The target was cytidine deaminase from Bdellovibrionota.

Target sequence: MNDTQKKLFEAACKAQKKAHAPYSDALIGAAVLMSDGQIFNGCNVENASYGGTVCAERVAIFKAVSEGAQKLIKEVLVVSDAEKPWPPCGFCRQVIAEFANEHTVIHTANLQGKIKTFQFPEIFPEAFTPKHLD

Starting nanobody, numbered sequentially along the chain: QVQLVESGGGLVQAGGSLRLSCAASGSISSDFSMGWYRQAPGKQRELVAVIMSDGSTNYADSVEGRSTISSDNAKNTVYLQLSSLKPEDTAVYYCNAYRVTTSGRADEEDYWGQGTQVTVSS

Folding the sequences together gives this model.
């Protein structure tokens, strides 16, 4: 664990405690480091209509954009109460891809601080990005 | 406002042990993480060990198995026990207290001590 991972982990864990997950019992927190150095966090917010569920990563990114952060994601950390760290789902990978580049880093963690780290292109190769709409 | 005062540094022989202490005062509370960093000349400051806000402990790979972080909450004091010391452990060791203060924008409080020199001789 390095200093950036410590800060992201603390932020993600603080948000994870506030998760609304009555349907899955999976309490998930996330934190994003934006290119201007700001960190935003979020937790999953489940819905009785399952398609209305918003994952922790998306909540954190939506906060970052809505607060006017510089729109490049440097790092994302996702923490769950599961024994093995959970990777971002496909919908969350697409939302990350909107603001990511080849240097964007994804961390997946459990509550004991066991972390796996990926470069974003490793987990979402050939992503559809804004460049495809130019 | 949090103040951190390190002590316990000094000169030690390779293979020896040392215990660093960090006394915290001011507006410290249980939602802070507290930890130790080190910086050798010409190197970046690196995490050594931390007690996270939930009480769990984490260590840098370079010191895992050779270090123990602990706390005495009654005294607001955090300890770093270093053993099997090597010359490459020579650095200034800094105490840190860190807290996330908001859940929207993850604003932070980040406090540092003045540092204590650890020198490991062969």
């Amino acid at each position: 664990m390095n200093d950036t991972q410590k800060k992201l982990f603390e932020a993600a864990c603080k948000a994870q405690k506030k998760a609304h997950a009555p349907y899955s019992d999976a309490l998930i927190g996330a934190a994003v480091l934006m290119s201007d150095g700001q960190i935003f966090n979020g937790c999953n917010v489940e819905n009785a209509s399952y398609g209305g569920t918003v994952c922790a990563e998306r909540v954190a990114i939506f906060k970052a954009v809505s607060e006017g952060a510089q729109k490049l994601i440097k790092e994302v950390l996702v923490v769950s109460d599961a024994e093995k760290p959970w990777p971002p789902c496909g919908f969350c990978r697409q939302v990350i891809a909107e603001f990511a580049n080849e240097h964007t880093v994804i961390h997946t963690a459990n509550l004991q601080g066991k972390i796996k780290t990926f470069q974003f292109p490793e987990i979402f190769p050939e992503a559809f990005t804004p460049k495809h709409l130019d | 406002q949090v103040q951190l005062v390190e002590s316990g540094g000094g000169l030690v022989q390779a293979g020896g042990s040392l215990r660093l202490s960090c006394a915290a005062s001011g507006s410290i509370s249980s939602d802070f993480s507290m930890g130790w960093y080190r910086q050798a000349p010409g190197k970046q400051r690196e995490l050594v060990a931390v007690i996270m806000s939930d009480g769990s402990t984490n260590y840098a790979d370079s010191v895992e198995g050779r270090s123990t972080i602990s706390s005495d909450n009654a005294k607001n004091t955090v300890y770093l026990q270093l053993s099997s010391l090597k010359p490459e452990d020579t650095a200034v060791y800094y105490c840190n207290a860190y807290r996330v203060t908001t859940s929207g924008r993850a604003d932070e409080e980040d406090y540092w001590g003045q540092g204590t020199q650890v020198t490991v001789s062969s």

Nothing here was measured: every structure and every effect on binding was a model's prediction.

## Candidate 1

We begin with S103Y+A106I, in the nanobody's CDR3. Ser103 grazed the target's Lys18 and Asn41, while Ala106 lay against its Ile39, their backbones hydrogen-bonded. Against the target, this variant was predicted to be a far worse binder than the baseline, our starting design. No reliable pose emerged. Larger side chains may have crowded the target's strand, though neither mutation was tested alone.

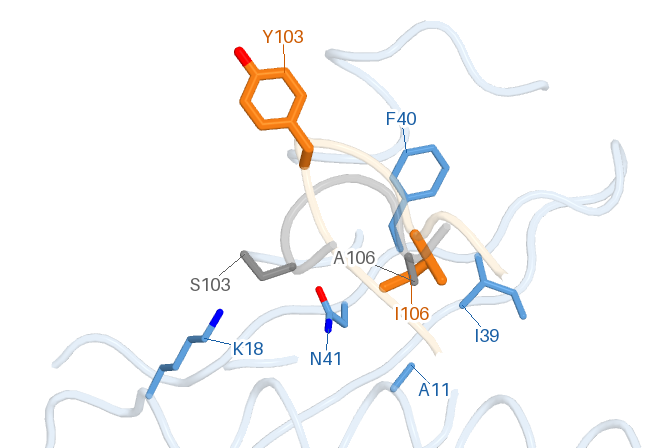
A106I and S103Y near target Lys18, Ile39 and Asn41, with old side chains gray, new ones orange and target residues blue. Each close-up shows one of several predicted models, with close polar atoms joined by dashes; a bond that most other predictions lack is treated as absent in the text.

## Candidate 2

Next came S33G+N58A+G104E. In CDR2, Asn58 rested on target Met1. CDR1's Ser33 only brushed target Lys6 and Glu10, as CDR3's Gly104 did Phe40, Asn41 and Lys63. When these mutations entered the baseline, predicted binding was greatly weakened. The complex was too uncertain to explain why, though the loop may have needed glycine's flexibility at 104.

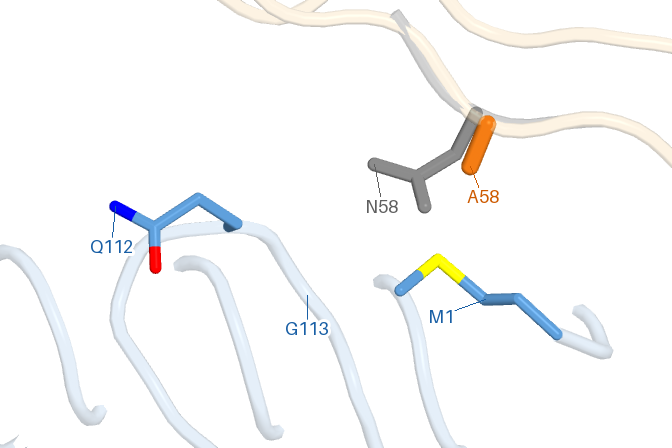
N58A, laid onto the earlier pose, near target Met1, Gln112 and Gly113.

## Candidate 3

S103D+G104P changed two CDR3 neighbours that skimmed the target around Asn41. In this variant, the modelled interaction was severely weakened, leaving no dependable pose. Proline restricts the backbone and lacks an amide hydrogen, so it plausibly disturbed the loop.

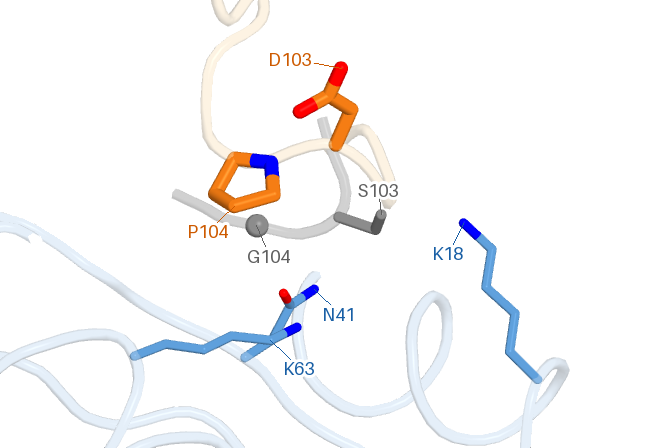
G104P and S103D, on the earlier pose, beside target Lys18, Asn41 and Lys63.

## Candidate 4

S33K+Y98K replaced Ser33 and CDR3's Tyr98, which leaned on Lys6, Lys7 and Glu10 of a target helix. Now, with this pair, computed binding got much worse. The nanobody could not be placed with confidence, perhaps because its new lysines repelled the target's.

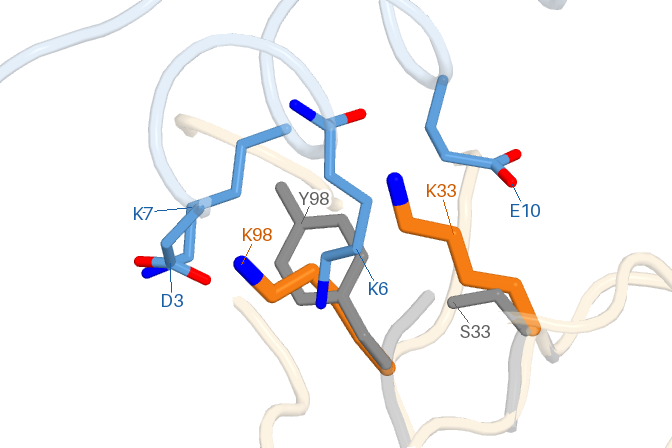
Y98K and S33K, on the earlier pose, with target Asp3, Lys6, Lys7 and Glu10.

## Candidate 5

Y98L+D110L replaced that same tyrosine along with CDR3's Asp110, which formed a salt bridge to target Lys7. This variant was a better predicted binder than the baseline, and took its place.

The pose shifted. Leu98 sat against target Lys7 and Glu10, and Leu110 against Asp3, Lys6 and Lys7. Ser33 gained a hydrogen bond to target Glu10, while framework Tyr37 traded its hydrogen bonds to target Asp3 and Lys6 for packing against Met1 and Lys6. The leucines probably suited the hydrocarbon stems of the helix's charged side chains, though their contributions could not be separated.

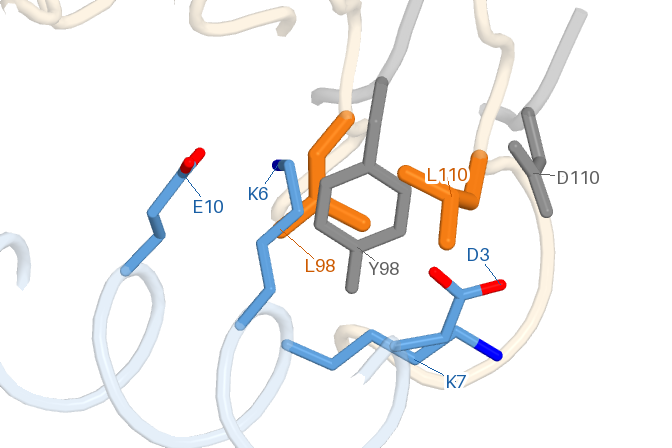
Y98L and D110L beside target Asp3, Lys6, Lys7 and Glu10.

## Candidate 6

On that new baseline came D54A+N58R+T101A. Asn58 now hydrogen-bonded to the backbone of target Leu111, while Asp54 in CDR2 and Thr101 in CDR3 grazed target Lys17 and Lys14, respectively. When the three were introduced, expected binding fell sharply, without a trustworthy pose. Removing an acid and adding arginine near those lysines may have been electrostatically unfavorable.

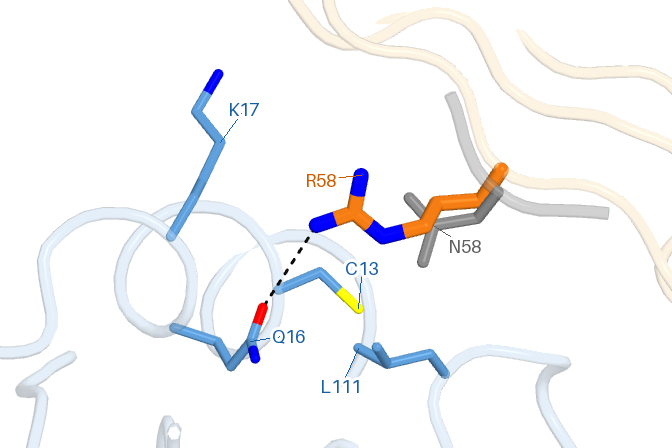
N58R near target Cys13, Gln16, Lys17 and Leu111.

## Candidate 7

V100G+L110Y altered two CDR3 contacts with the helix. Val100 nestled against target Ala11 and Lys14, its backbone hydrogen-bonding to the latter, and Leu110 met target Asp3, Lys6 and Lys7. In this variant, the predicted interaction was greatly weakened. With no credible pose, we can only infer that glycine gave up useful packing or that tyrosine was too bulky.

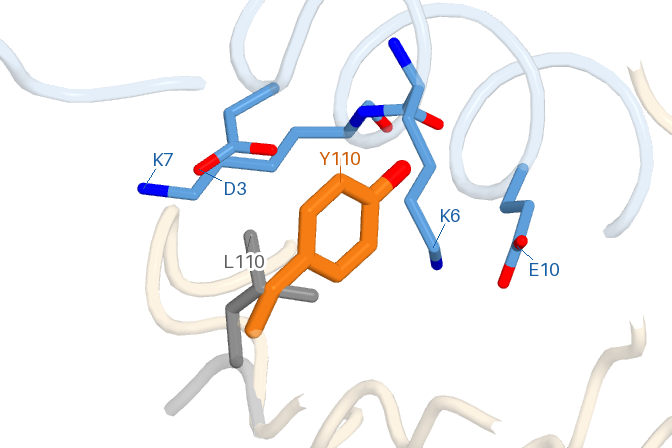
L110Y, on the earlier pose, with target Asp3, Lys6, Lys7 and Glu10.

## Candidate 8

S33A+Y59W+T101L removed the hydroxyl that bonded to target Glu10. It also changed CDR2's Tyr59 and CDR3's Thr101, which scarcely reached target Gln112 and Lys14, respectively. As for this trio, modelled binding got far worse. No clear pose formed, and the old contacts did not single out a cause.

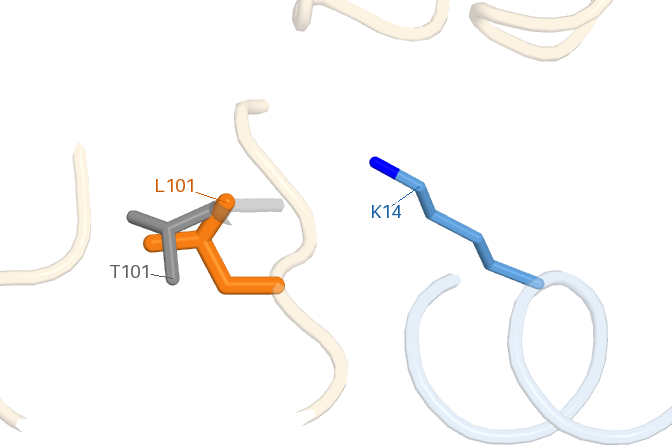
T101L, on the earlier pose, beside target Lys14.

## Candidate 9

S33R+V100F enlarged two helix-facing residues, the serine bonded to target Glu10 and the valine against target Ala11 and Lys14. The variant was computed to be a much poorer binder than the baseline. Its placement was uncertain; there may have been too little room for arginine or an aromatic ring.

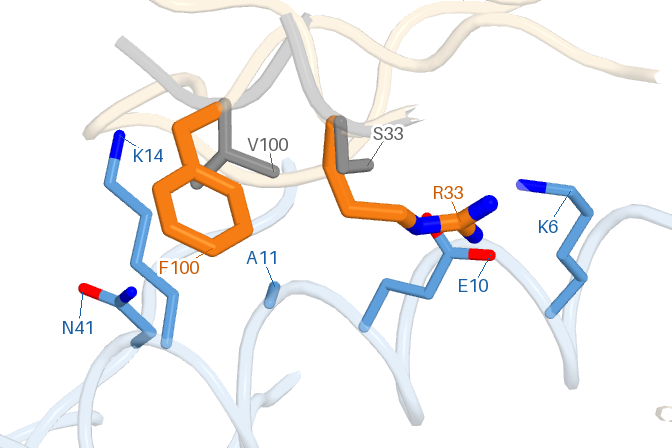
V100F and S33R, on the earlier pose, near target Glu10, Ala11 and Lys14.

## Candidate 10

V100G+R105L removed that valine's side chain and replaced CDR3's Arg105. The arginine lay along target Gln38 and Phe40, hydrogen-bonding to Gln38 and the Ile39 backbone. With both introduced into the baseline, predicted binding was drastically weakened, and no convincing pose remained. Leucine cannot make arginine's side-chain hydrogen bonds, but V100G, shared with candidate 7, could also have been responsible.

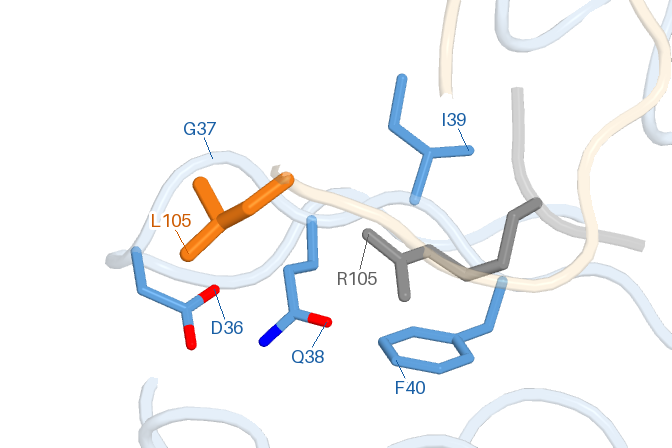
R105L, on the earlier pose, beside target Gln38, Ile39 and Phe40.

## Candidate 11

S53N+N58L+L110D changed two CDR2 residues and restored the original aspartate at 110. Ser53 had brushed target Lys14, Asn58 had bonded to target Leu111, and Leu110 had rested on target Asp3, Lys6 and Lys7. In this variant, the modelled interaction was strengthened, and it became the baseline.

Leu58 settled against target Phe9 and Cys13. Asp110 formed a salt bridge, this time with target Lys6, and touched Lys7, while Asn53 still only brushed target Lys14. The binder's Leu47, Val50 and Met52 gained packing, although a few contacts disappeared, including Ser33's bond to target Glu10. Covering a hydrophobic patch and pairing a charge were plausible reasons for the gain, but no mutation was isolated.

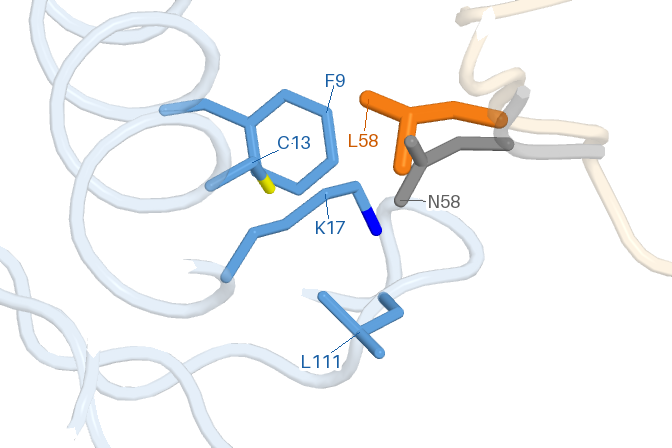
N58L with target Phe9, Cys13, Lys17 and Leu111.

## Candidate 12

V100P+D107A took us back to CDR3. Val100 still met target Ala11 and Lys14, and Asp107 lay along target Gly37 to Ile39, hydrogen-bonding to the Ile39 backbone. Now, for this pair, expected binding got much worse, with no reliable pose. Proline may have distorted the loop, or alanine may have loosened its hold on the strand.

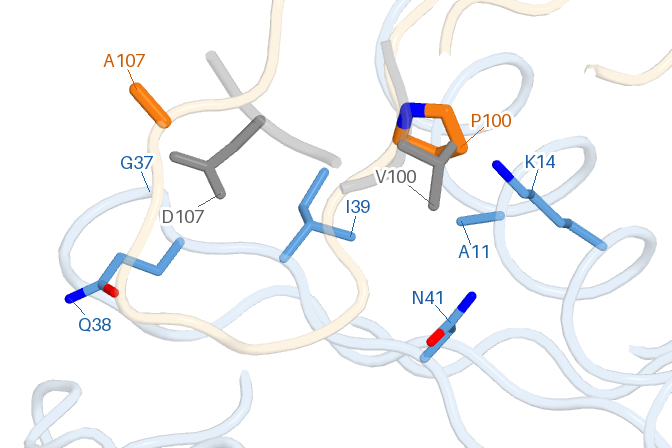
D107A and V100P, on the earlier pose, near target Ala11, Lys14, Gln38 and Ile39.

## Candidate 13

In Y59L+L98A+A106I, the outgoing tyrosine had skimmed target Leu111 and Gln112, the leucine had pressed on target Lys7 and Glu10, and the alanine had paired with target Ile39. This variant was a far worse predicted binder than the baseline.

Ile106 reached target Thr4, Lys7, Leu33, Gly37 and Ile39, but its backbone pairing moved to Gly37. Ala98 hardly met the helix, Leu59 made no consistent contact, and Ser103 lost a backbone hydrogen bond to target Lys63. The isoleucine's extra contacts apparently did not offset lost packing or a displaced loop.

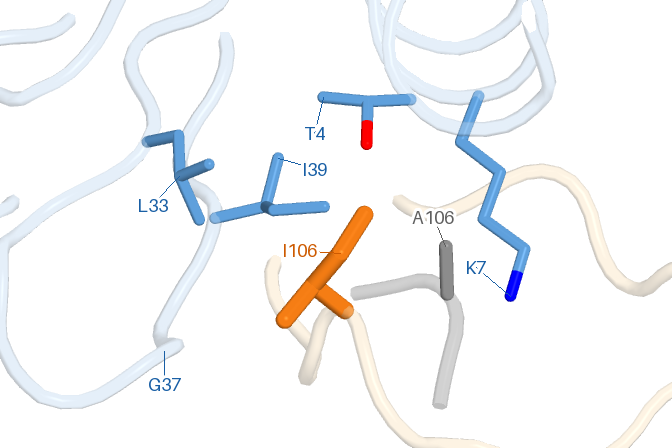
A106I, with the old binder laid onto the new pose, among target Thr4, Lys7, Leu33, Gly37 and Ile39.

## Candidate 14

L98Y+R105L+A106G put tyrosine back where leucine met target Lys7 and Glu10. It also changed the two residues holding target Gln38, Ile39 and Phe40. When these entered the baseline, computed binding dropped steeply. No pose could be trusted, but lost arginine contacts and a floppier backbone may have undone the strand pairing.

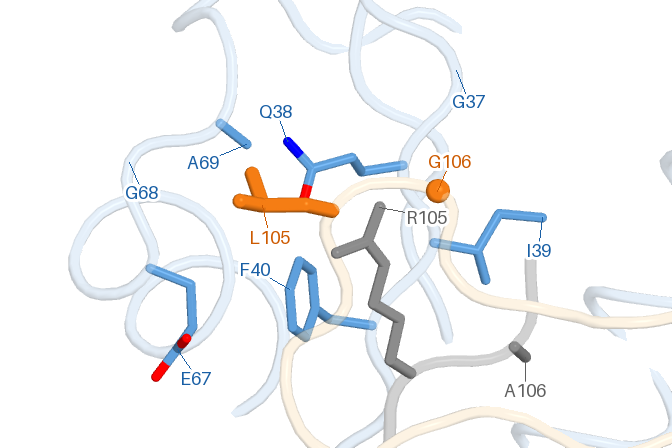
R105L and A106G, on the earlier pose, near target Gln38, Ile39, Phe40 and Glu67.

## Candidate 15

Y59F+S103I removed two hydroxyls. Tyr59 lightly touched target Leu111 and Gln112, while Ser103's backbone bonded to target Lys63. In this variant, the predicted interaction was greatly weakened, and the pose was unresolved. Every replacement of Ser103 accompanied a large loss, suggesting that the loop preferred a small, neutral residue there, though none was tried alone.

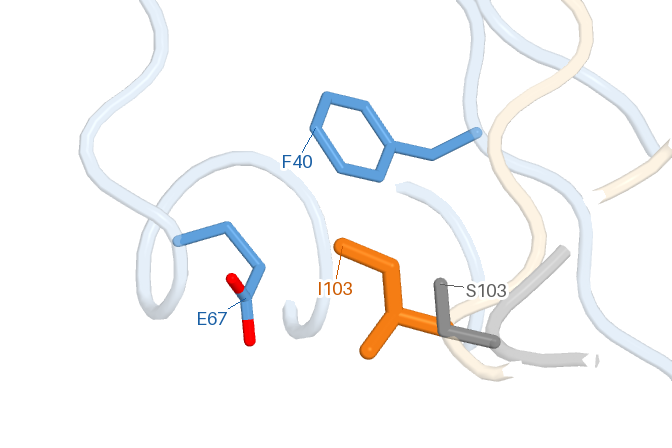
S103I near target Phe40 and Glu67.

## What the predictions favored

The best design was candidate 11, predicted to bind far better than the start. Its net mutations were S53N+N58L+Y98L, with position 110 back at aspartate.

Final sequence: QVQLVESGGGLVQAGGSLRLSCAASGSISSDFSMGWYRQAPGKQRELVAVIMNDGSTLYADSVEGRSTISSDNAKNTVYLQLSSLKPEDTAVYYCNALRVTTSGRADEEDYWGQGTQVTVSS

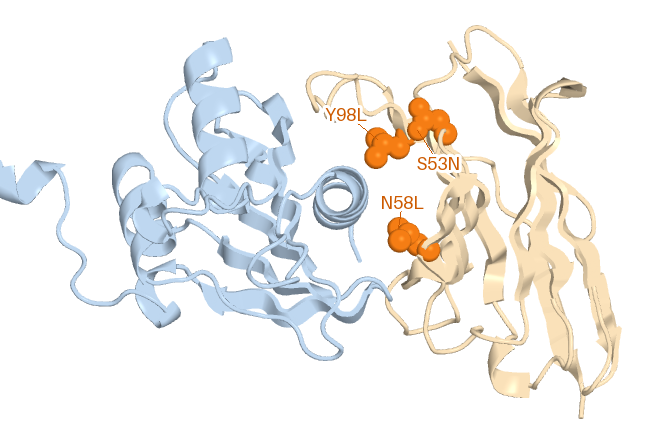
The final complex, with the target pale blue, the binder pale orange and the side chains changed by S53N+N58L+Y98L as orange spheres.

So what did this target want? Along its helix, the predictions favored medium-sized aliphatic side chains: Leu58 on target Phe9 and Cys13, Leu98 on Lys7 and Glu10, and Val100 on Ala11 and Lys14. Polar partners completed that face, with the binder's Asp110 and Asn96 engaging target Lys6, and its Tyr37 bonding to target Glu10. Leucine was also accommodated at 110.

Along the target's strand, they favored leaving the binder's Ser103 to Asp107 intact: small residues at 103, 104 and 106, whose backbones bonded to target Lys63, Asn41 and Ile39, and hydrogen-bonding side chains at 105 and 107.

They disfavored bulk at those small positions, proline at 100 or 104, glycine or phenylalanine at 100, and added positive charge facing the lysine-rich helix. Because every candidate combined mutations, each of these preferences remained an inference.